A binder for this site has to cover greasy side chains on a few β-strands while accommodating the polar and charged loops around them. Burying hydrocarbon is favorable, but burying a polar group without a partner is costly. The target is a calcineurin-like phosphoesterase domain-containing protein from Bacillota, and the binder is a nanobody. All interfaces here are models, and every effect on binding is predicted from them rather than measured.

Target: MAIFVTGDTHGDFTRFKKEIFYEQAELTKDDCVIIAGDFGSVWDGSARERCQLDWLERKSFTTLFVSGNHENFDLLAEYPTEDWHGGKVQRIRPSVIHLLRGQVYDIQGKTFFTMGGGSSHDISGGILEPDDPQFKRKRRKLDASRALYRVNHRSWWKEELPSEEEYQTARASLEEHGWKVDYIVTHCGPTSVQDELSGRFYKADPLTDFLDEVAERCAFRNWFLGHYHVNSVIREKFAILYEQIIRLKI

Starting nanobody: QVQLVESGGGSVQAGGSLRLSCAASGNTDSLYAMGWFRQGPGKEREGVASIYLDIGLTYYTDSVKGRFTISQDNAKNTIYLQMNSLKPEDTAMYFCAGNTRYGTNELNYKAYDYWGRGTQVTVSS

In silico complex, binder last:
Amino acid sequence: MAIFVTGDTHGDFTRFKKEIFYEQAELTKDDCVIIAGDFGSVWDGSARERCQLDWLERKSFTTLFVSGNHENFDLLAEYPTEDWHGGKVQRIRPSVIHLLRGQVYDIQGKTFFTMGGGSSHDISGGILEPDDPQFKRKRRKLDASRALYRVNHRSWWKEELPSEEEYQTARASLEEHGWKVDYIVTHCGPTSVQDELSGRFYKADPLTDFLDEVAERCAFRNWFLGHYHVNSVIREKFAILYEQIIRLKI
Amino acid sequence: QVQLVESGGGSVQAGGSLRLSCAASGNTDSLYAMGWFRQGPGKEREGVASIYLDIGLTYYTDSVKGRFTISQDNAKNTIYLQMNSLKPEDTAMYFCAGNTRYGTNELNYKAYDYWGRGTQVTVSS
Repeated sequence: MAIFVTGDTHGDFTRFKKEIFYEQAELTKDDCVIIAGDFGSVWDGSARERCQLDWLERKSFTTLFVSGNHENFDLLAEYPTEDWHGGKVQRIRPSVIHLLRGQVYDIQGKTFFTMGGGSSHDISGGILEPDDPQFKRKRRKLDASRALYRVNHRSWWKEELPSEEEYQTARASLEEHGWKVDYIVTHCGPTSVQDELSGRFYKADPLTDFLDEVAERCAFRNWFLGHYHVNSVIREKFAILYEQIIRLKI
Repeated sequence: QVQLVESGGGSVQAGGSLRLSCAASGNTDSLYAMGWFRQGPGKEREGVASIYLDIGLTYYTDSVKGRFTISQDNAKNTIYLQMNSLKPEDTAMYFCAGNTRYGTNELNYKAYDYWGRGTQVTVSS
């Protein structure tokens, strides 16, 4: 049985083609690939997107993902939650599964703490409200200045960061497991890891600070994350992933 | 306390393939990363490919992406470099290197503590 991990897909699953991810020829639905956020195939609800989900479902393996900041949280909220391997999930397809925040799952006898989410960066033009009477004027002005902006409920959601309830769930789950798990999968990383990776270019937020607390208090073997669009290892145990698919040594 | 021994070098025509091996011995549990470096006549040593042994992440210099593949066999404490579509500019002494400290400069030779003696690769037109 095999567990693989990869980073941001952003709705592009070229890395899962047979000629690139050739190991899939020996996999079954008992094997999985975990996407460390920015899944991006629950975004605009288009026919193309639904075809991508069907294509993922037809792969020989199960696709798991945590949320990043490139997800449509309104569309995700439409899926019911269910119990799966000791935690709560949303089943997007029978074998395309959203791993929720603050959960600990038992996958093939290994424990996984998952905590999706991350701040959107490069939004110097701010966040526009579609129901603002001046929306079109503000957007036109930002487009003219080539400012980077987002539109609430269309390209940005406040749910990209966890709620207080989700933080409480995470603490309860970790407490229940004695602050010891085999693996951690998030989208963004602890503030200290982000600072080392980016030279303090990115600002801390409540999630990166919470993850710093997890990094200090929790015993784990490896922590997998995406978000930063690099492949790197920080402090031996933190693997930042982008396009590479790595196999866990279990 | 780590020894690295390369093998598999040789001469090949342009477009050909070679596979390099590097066997590690001694205190190999202390290695976090291994990699391949090369040095042509009168040039500085440059990184070719590297791998984090525990995690399995790989890195390649731009000139070899899509042509070279680094891999490992943990049971044998060995890494490999499969070199395909070889070009005359790939001609160099190829060195295996090991790092006992993690780092963010995966292809920077100054980050590596242990070195093999090298194996010559010669690609003729």

Numbering runs sequentially along each chain, not by an antibody scheme. Replacements are always in the nanobody, and each round modifies the running best.

Round 1 changes Ile55 to Gln and Leu57 to Tyr in CDR2. Ile55 rests on target Asn222, Val233 and Ala239, while Leu57 covers target Asn231, Ser232, Leu241, Gln244 and Ile246. Computed binding goes down sharply, and no reliable pose emerges. Added polarity or bulk may disrupt this greasy contact.

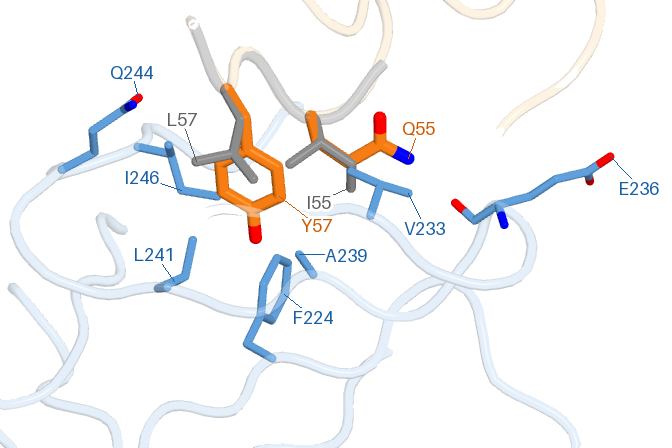
Ile55 to Gln and Leu57 to Tyr, overlaid on the earlier pose near target Val233, Ala239 and Leu241, with old side chains gray, new ones orange and target residues blue. Here and below, any dashes link polar atoms that lie close in one sampled model; the text follows the consensus of the predictions, so the two can differ.

Round 2 changes Tyr52 to Ile, at a CDR2 position lying against target Val233. Computed binding goes up, and Ile52 joins the running best. It still touches Val233, and framework Asn74 gains a hydrogen bond to target Lys249. A compact aliphatic group probably fits the valine better than the ring does.

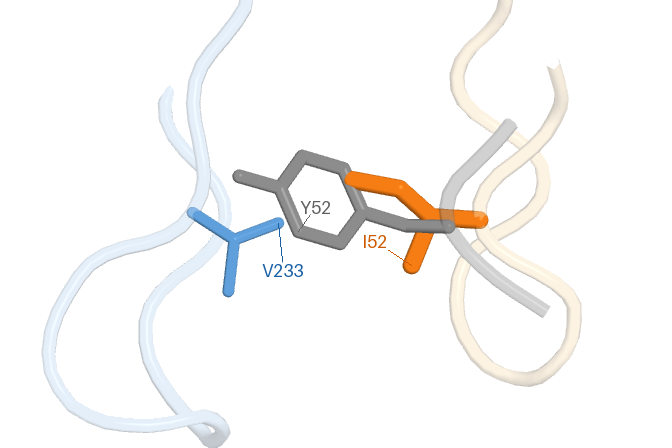
Tyr52 to Ile beside target Val233.

Round 3 takes Thr100 to Glu and Ala111 to Asp, both in CDR3 and without lasting target contact. With the pair, computed binding goes up, so both stay. Neither acid engages the target, leaving the gain unexplained.

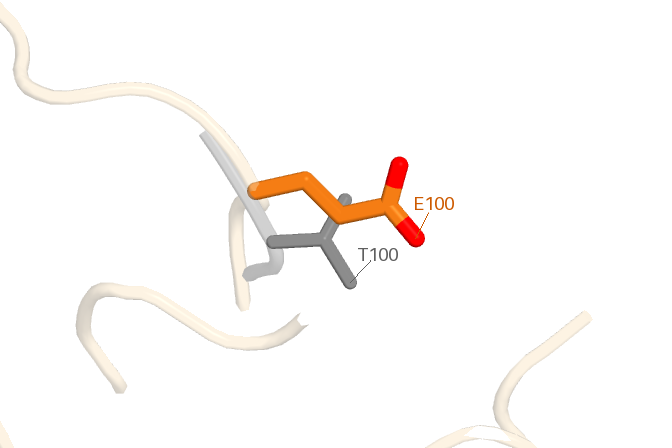
Thr100 to Glu, with no target residue close enough to draw.

Round 4 changes Glu106 to Met, at another CDR3 position without stable contact. Computed binding goes down. The methionine finds no partner either. Nanobody Tyr59 loses its hydrogen bond to the backbone of target Asn231, while Asp54 gains a salt bridge to target Arg221, so the contacts give no clear cause.

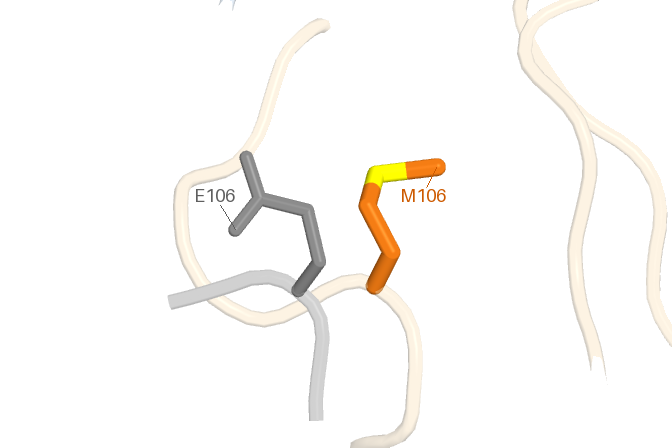
Glu106 to Met, with no target residue in range.

Round 5 combines Leu53 to Arg, Asp54 to Lys and Tyr59 to Arg. Leu53 makes a backbone hydrogen bond to target Lys249, Asp54 grazes Asn222 and Lys249, and Tyr59 contacts Asn231. Computed binding goes far down, with no dependable pose. Positive charge near Lys249 may be repelled.

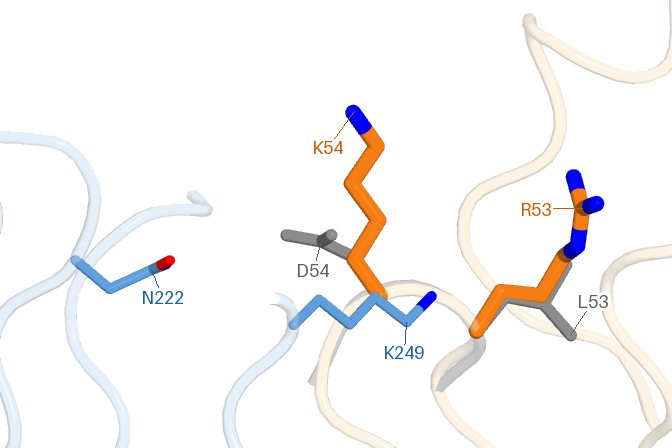
Leu53 to Arg and Asp54 to Lys, overlaid on the earlier pose near target Asn222 and Lys249.

Round 6 brings Gly56 to Val, Leu57 to Tyr and Tyr102 to Asp. Gly56 skims target Gln244 and Ile246, Leu57 has its original contacts, and Tyr102 in CDR3 lies on target Arg235 and Glu236. Down goes computed binding, by a wide margin. Val56 reaches target Arg247 and Lys249, and Tyr57 hydrogen-bonds to the backbone of Ser232 and Ile240. Asp102, however, sits close to the like charge of Glu236, one plausible cost.

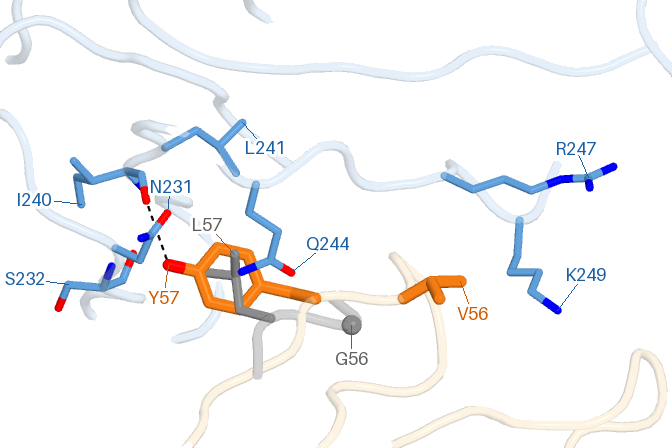
Gly56 to Val and Leu57 to Tyr near target Ser232, Ile240, Arg247 and Lys249.

Round 7 changes Asn99 to Lys, Gly103 to Ser and Glu106 to Met, all CDR3 residues without steady contact. Computed binding goes up, and all three are kept. None settles on the target, but nanobody Asp54 now bonds backbone to backbone with target Lys249, and Ile55 packs against Asn222 and Phe224. The effect may be indirect. Since Met106 alone lowers the prediction, its neighbors evidently matter.

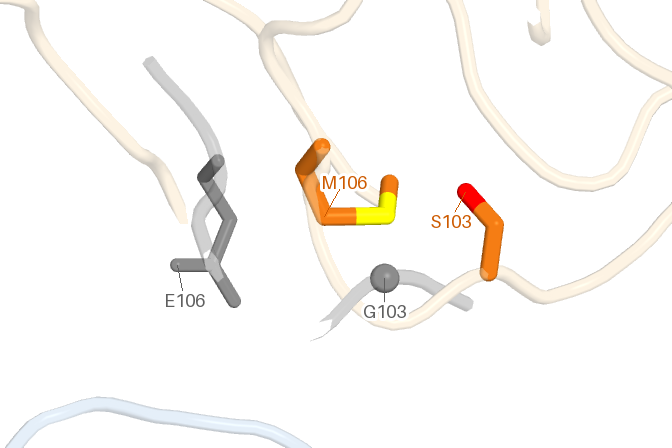
Gly103 to Ser and Glu106 to Met, with no target residue near enough to show.

Round 8 pairs Tyr59 to Trp with Tyr102 to Gln. Tyr59 now touches target Ser232 and bonds to the Val233 backbone, while Tyr102 covers Val233, Arg235 and Glu236. For this pair, computed binding goes down. Trp59 only brushes Asn231, and Gln102 makes hydrogen bonds to the target backbone but leaves Arg235. The new bonds apparently do not repay the lost packing.

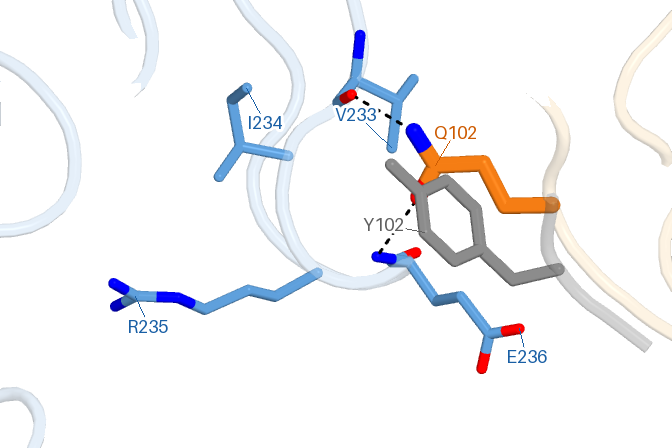
Tyr102 to Gln beside target Val233, Arg235 and Glu236.

Round 9 changes Gly56 to Leu, where the glycine skims target Gln244, Ile246 and Arg247. Computed binding goes down. Leucine makes only glancing contacts, and neighboring Ile55 leaves target Asn222. The loop may need glycine's backbone freedom.

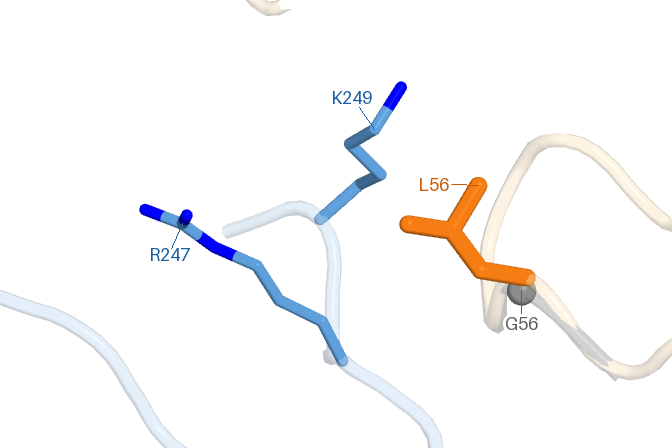
Gly56 to Leu near target Arg247 and Lys249.

Round 10 takes Ile55 to Phe, at the contact with target Asn222 and Phe224. This sends computed binding steeply down. The ring also reaches Val233, Ala239 and Ile246, but the hydrogen bonds from nanobody Asp54 and Tyr59 to the target backbone disappear. Extra bulk probably pushes the loop out of place.

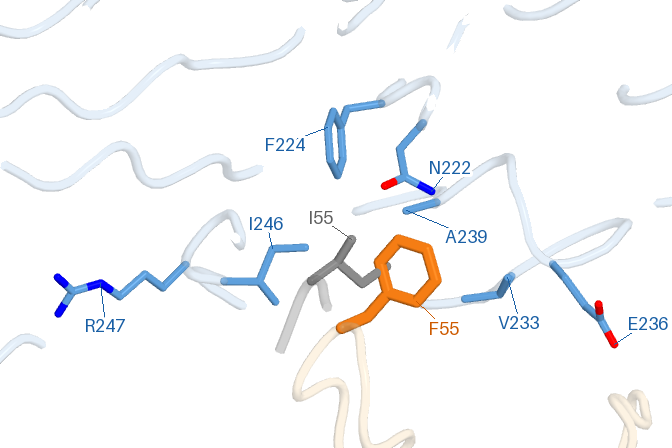
Ile55 to Phe among target Asn222, Phe224, Val233 and Ala239.

Round 11 changes Tyr102 to Ala, removing the ring that lies across target Val233, Arg235 and Glu236. Computed binding goes down a long way. Alanine scarcely reaches Glu236, and the same Asp54 and Tyr59 bonds vanish. The ring likely supplies packing and steadies the whole pose.

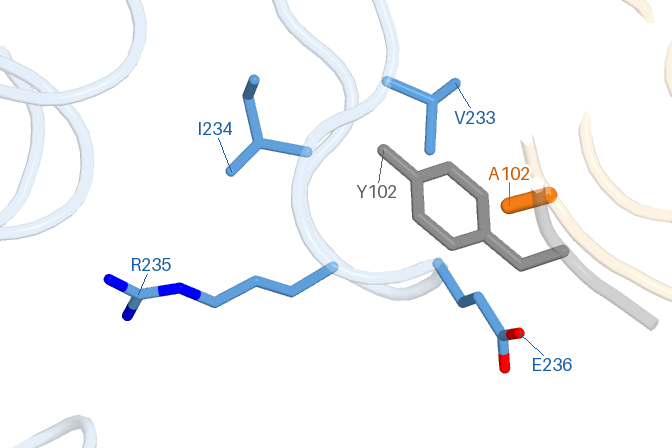
Tyr102 to Ala near target Val233, Arg235 and Glu236.

Round 12 combines Tyr32 to Phe in CDR1 with Ile55 to Ala and Gly56 to Val. Tyr32 bonds to the backbone of target Glu236, Ile55 meets Asn222 and Phe224, and Gly56 lies near Ile246. Computed binding goes down heavily, and no trustworthy pose remains. The missing hydroxyl, reduced packing or stiffer loop could each contribute.

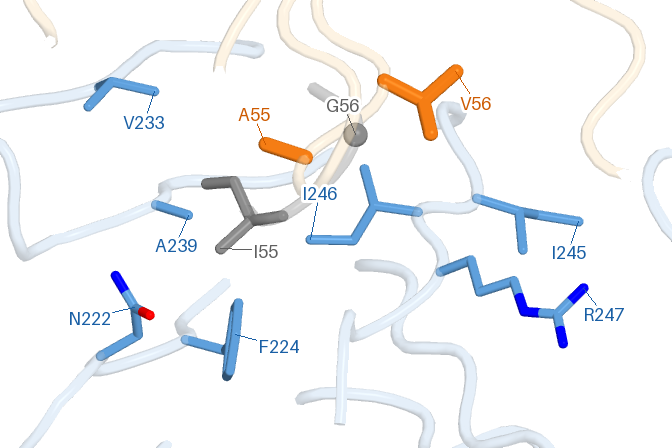
Ile55 to Ala and Gly56 to Val near target Asn222, Phe224 and Ile246.

Round 13 changes Thr58 to Asn and Tyr59 to Arg. Thr58 hydrogen-bonds to target Gln244 through backbone and side chain, and Tyr59 contacts Ser232 and Val233. Here computed binding goes down. Asn58 retains only the backbone bond, and Arg59 merely grazes Asn231 and Ser232. Either loss could be responsible.

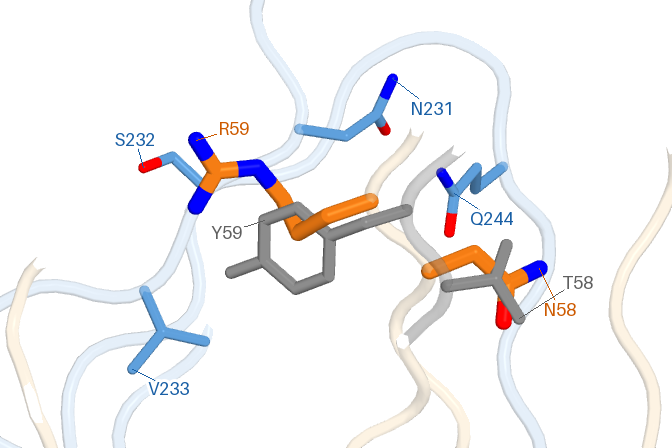
Thr58 to Asn and Tyr59 to Arg near target Ser232, Val233 and Gln244.

Round 14 takes Tyr59 to Phe, removing the hydroxyl at a position that bonds to the backbone of target Val233. Computed binding goes up, and Phe59 is carried forward. Its ring packs on Val233, and nanobody Leu57 regains target Ile246. Nonpolar contact seems worth more here than the hydrogen bond.

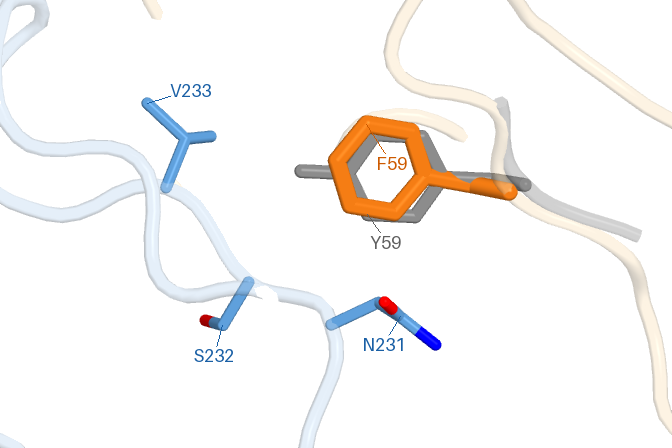
Tyr59 to Phe beside target Ser232 and Val233.

Round 15 changes Leu53 to Thr, at a position now only brushing target Lys249. Up goes computed binding, and Thr53 enters the running best. Its own contact is equally faint, though nanobody Asn74 now packs against Lys249. A small polar residue may suit this edge, but the contacts explain little.

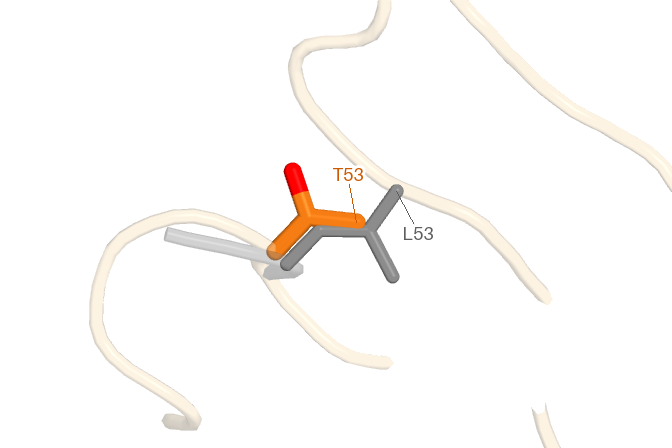
Leu53 to Thr, with no target residue close enough to appear.

Round 16 combines Ile52 to Gln, Phe59 to Tyr and Thr104 to Asp. Ile52 and Phe59 both press on target Val233, Phe59 also meets Ser232, and Thr104 has no stable partner. Computed binding goes down markedly. Gln52 and Tyr59 hardly reach Val233, and Asp104 stays clear of the target. Losing the valine's nonpolar cover is a likely cause.

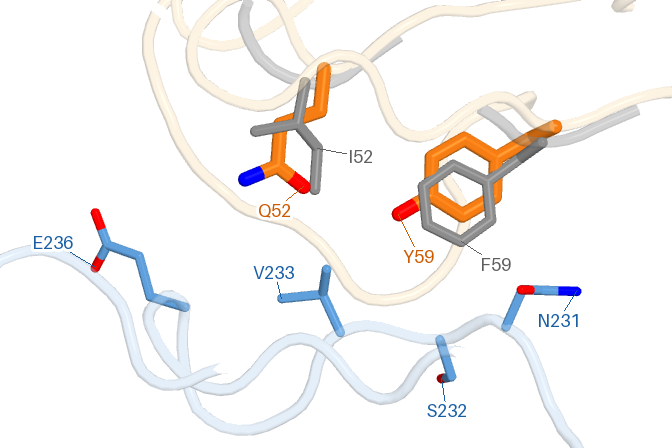
Ile52 to Gln and Phe59 to Tyr around target Ser232 and Val233.

Round 17 changes Gly56 to Pro, next to target Gln244, Ile246 and Arg247. Computed binding goes far down. The pose shifts, proline holds no contact, nanobody Asp54 loses its bond to target Lys249, and Ile55 leaves Asn222 and Phe224. Proline probably forbids the backbone shape that glycine allows.

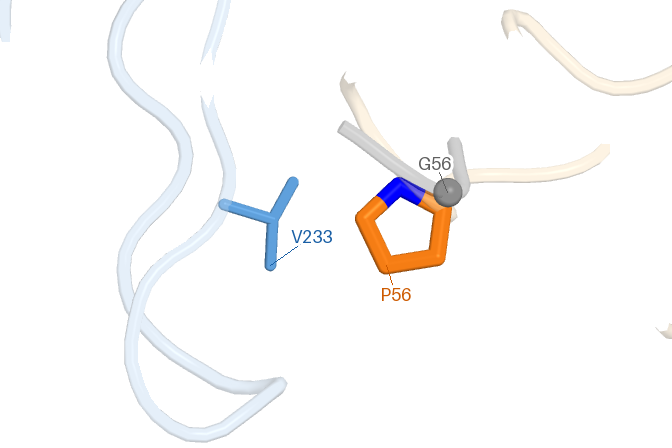
Gly56 to Pro near target Val233, with the old binder overlaid on the new pose.

The overall best is the round 15 design, carrying Ile52, Thr53, Phe59, Lys99, Glu100, Ser103, Met106 and Asp111. Its computed binding is far above the starting nanobody's, and its interface is modelled with confidence.

Final nanobody: QVQLVESGGGSVQAGGSLRLSCAASGNTDSLYAMGWFRQGPGKEREGVASIITDIGLTFYTDSVKGRFTISQDNAKNTIYLQMNSLKPEDTAMYFCAGKERYSTNMLNYKDYDYWGRGTQVTVSS

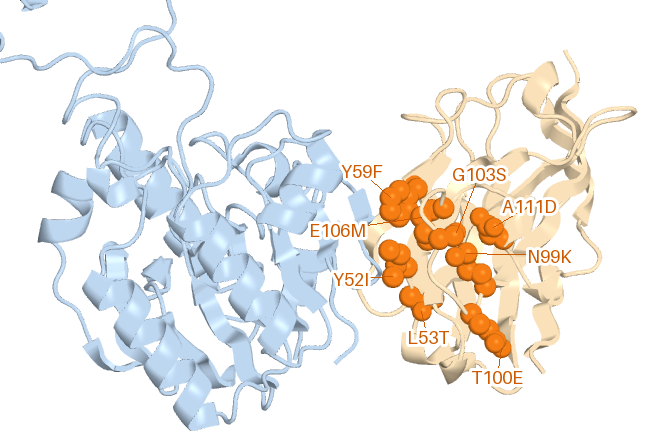
The final complex, with the target pale blue, the binder pale orange and the side chains that differ from the start as orange spheres.

The predictions favor nonpolar cover for target Val233, supplied by nanobody Ile52, Phe59 and Tyr102, with Met106 joining them in the final model. Position 102 does best with a ring that extends over target Arg235 and Glu236. Position 55 suits a medium aliphatic side chain against target Asn222, Phe224 and Leu248, followed by flexible Gly56 and by Leu57 on target Ile246. Around the rim, the favored design keeps hydrogen bonds from Tyr32, Asp54 and Thr58 to target Glu236, Lys249 and Gln244 respectively, with a small threonine at 53.

The predictions disfavor a ring at 55, alanine at 102 and every side chain tried at 56. Less certainly, because the evidence comes from combined replacements, they also argue against positive charge near target Lys249 and an acid beside target Glu236. At this site, added contacts appear to help only when the loops stay seated.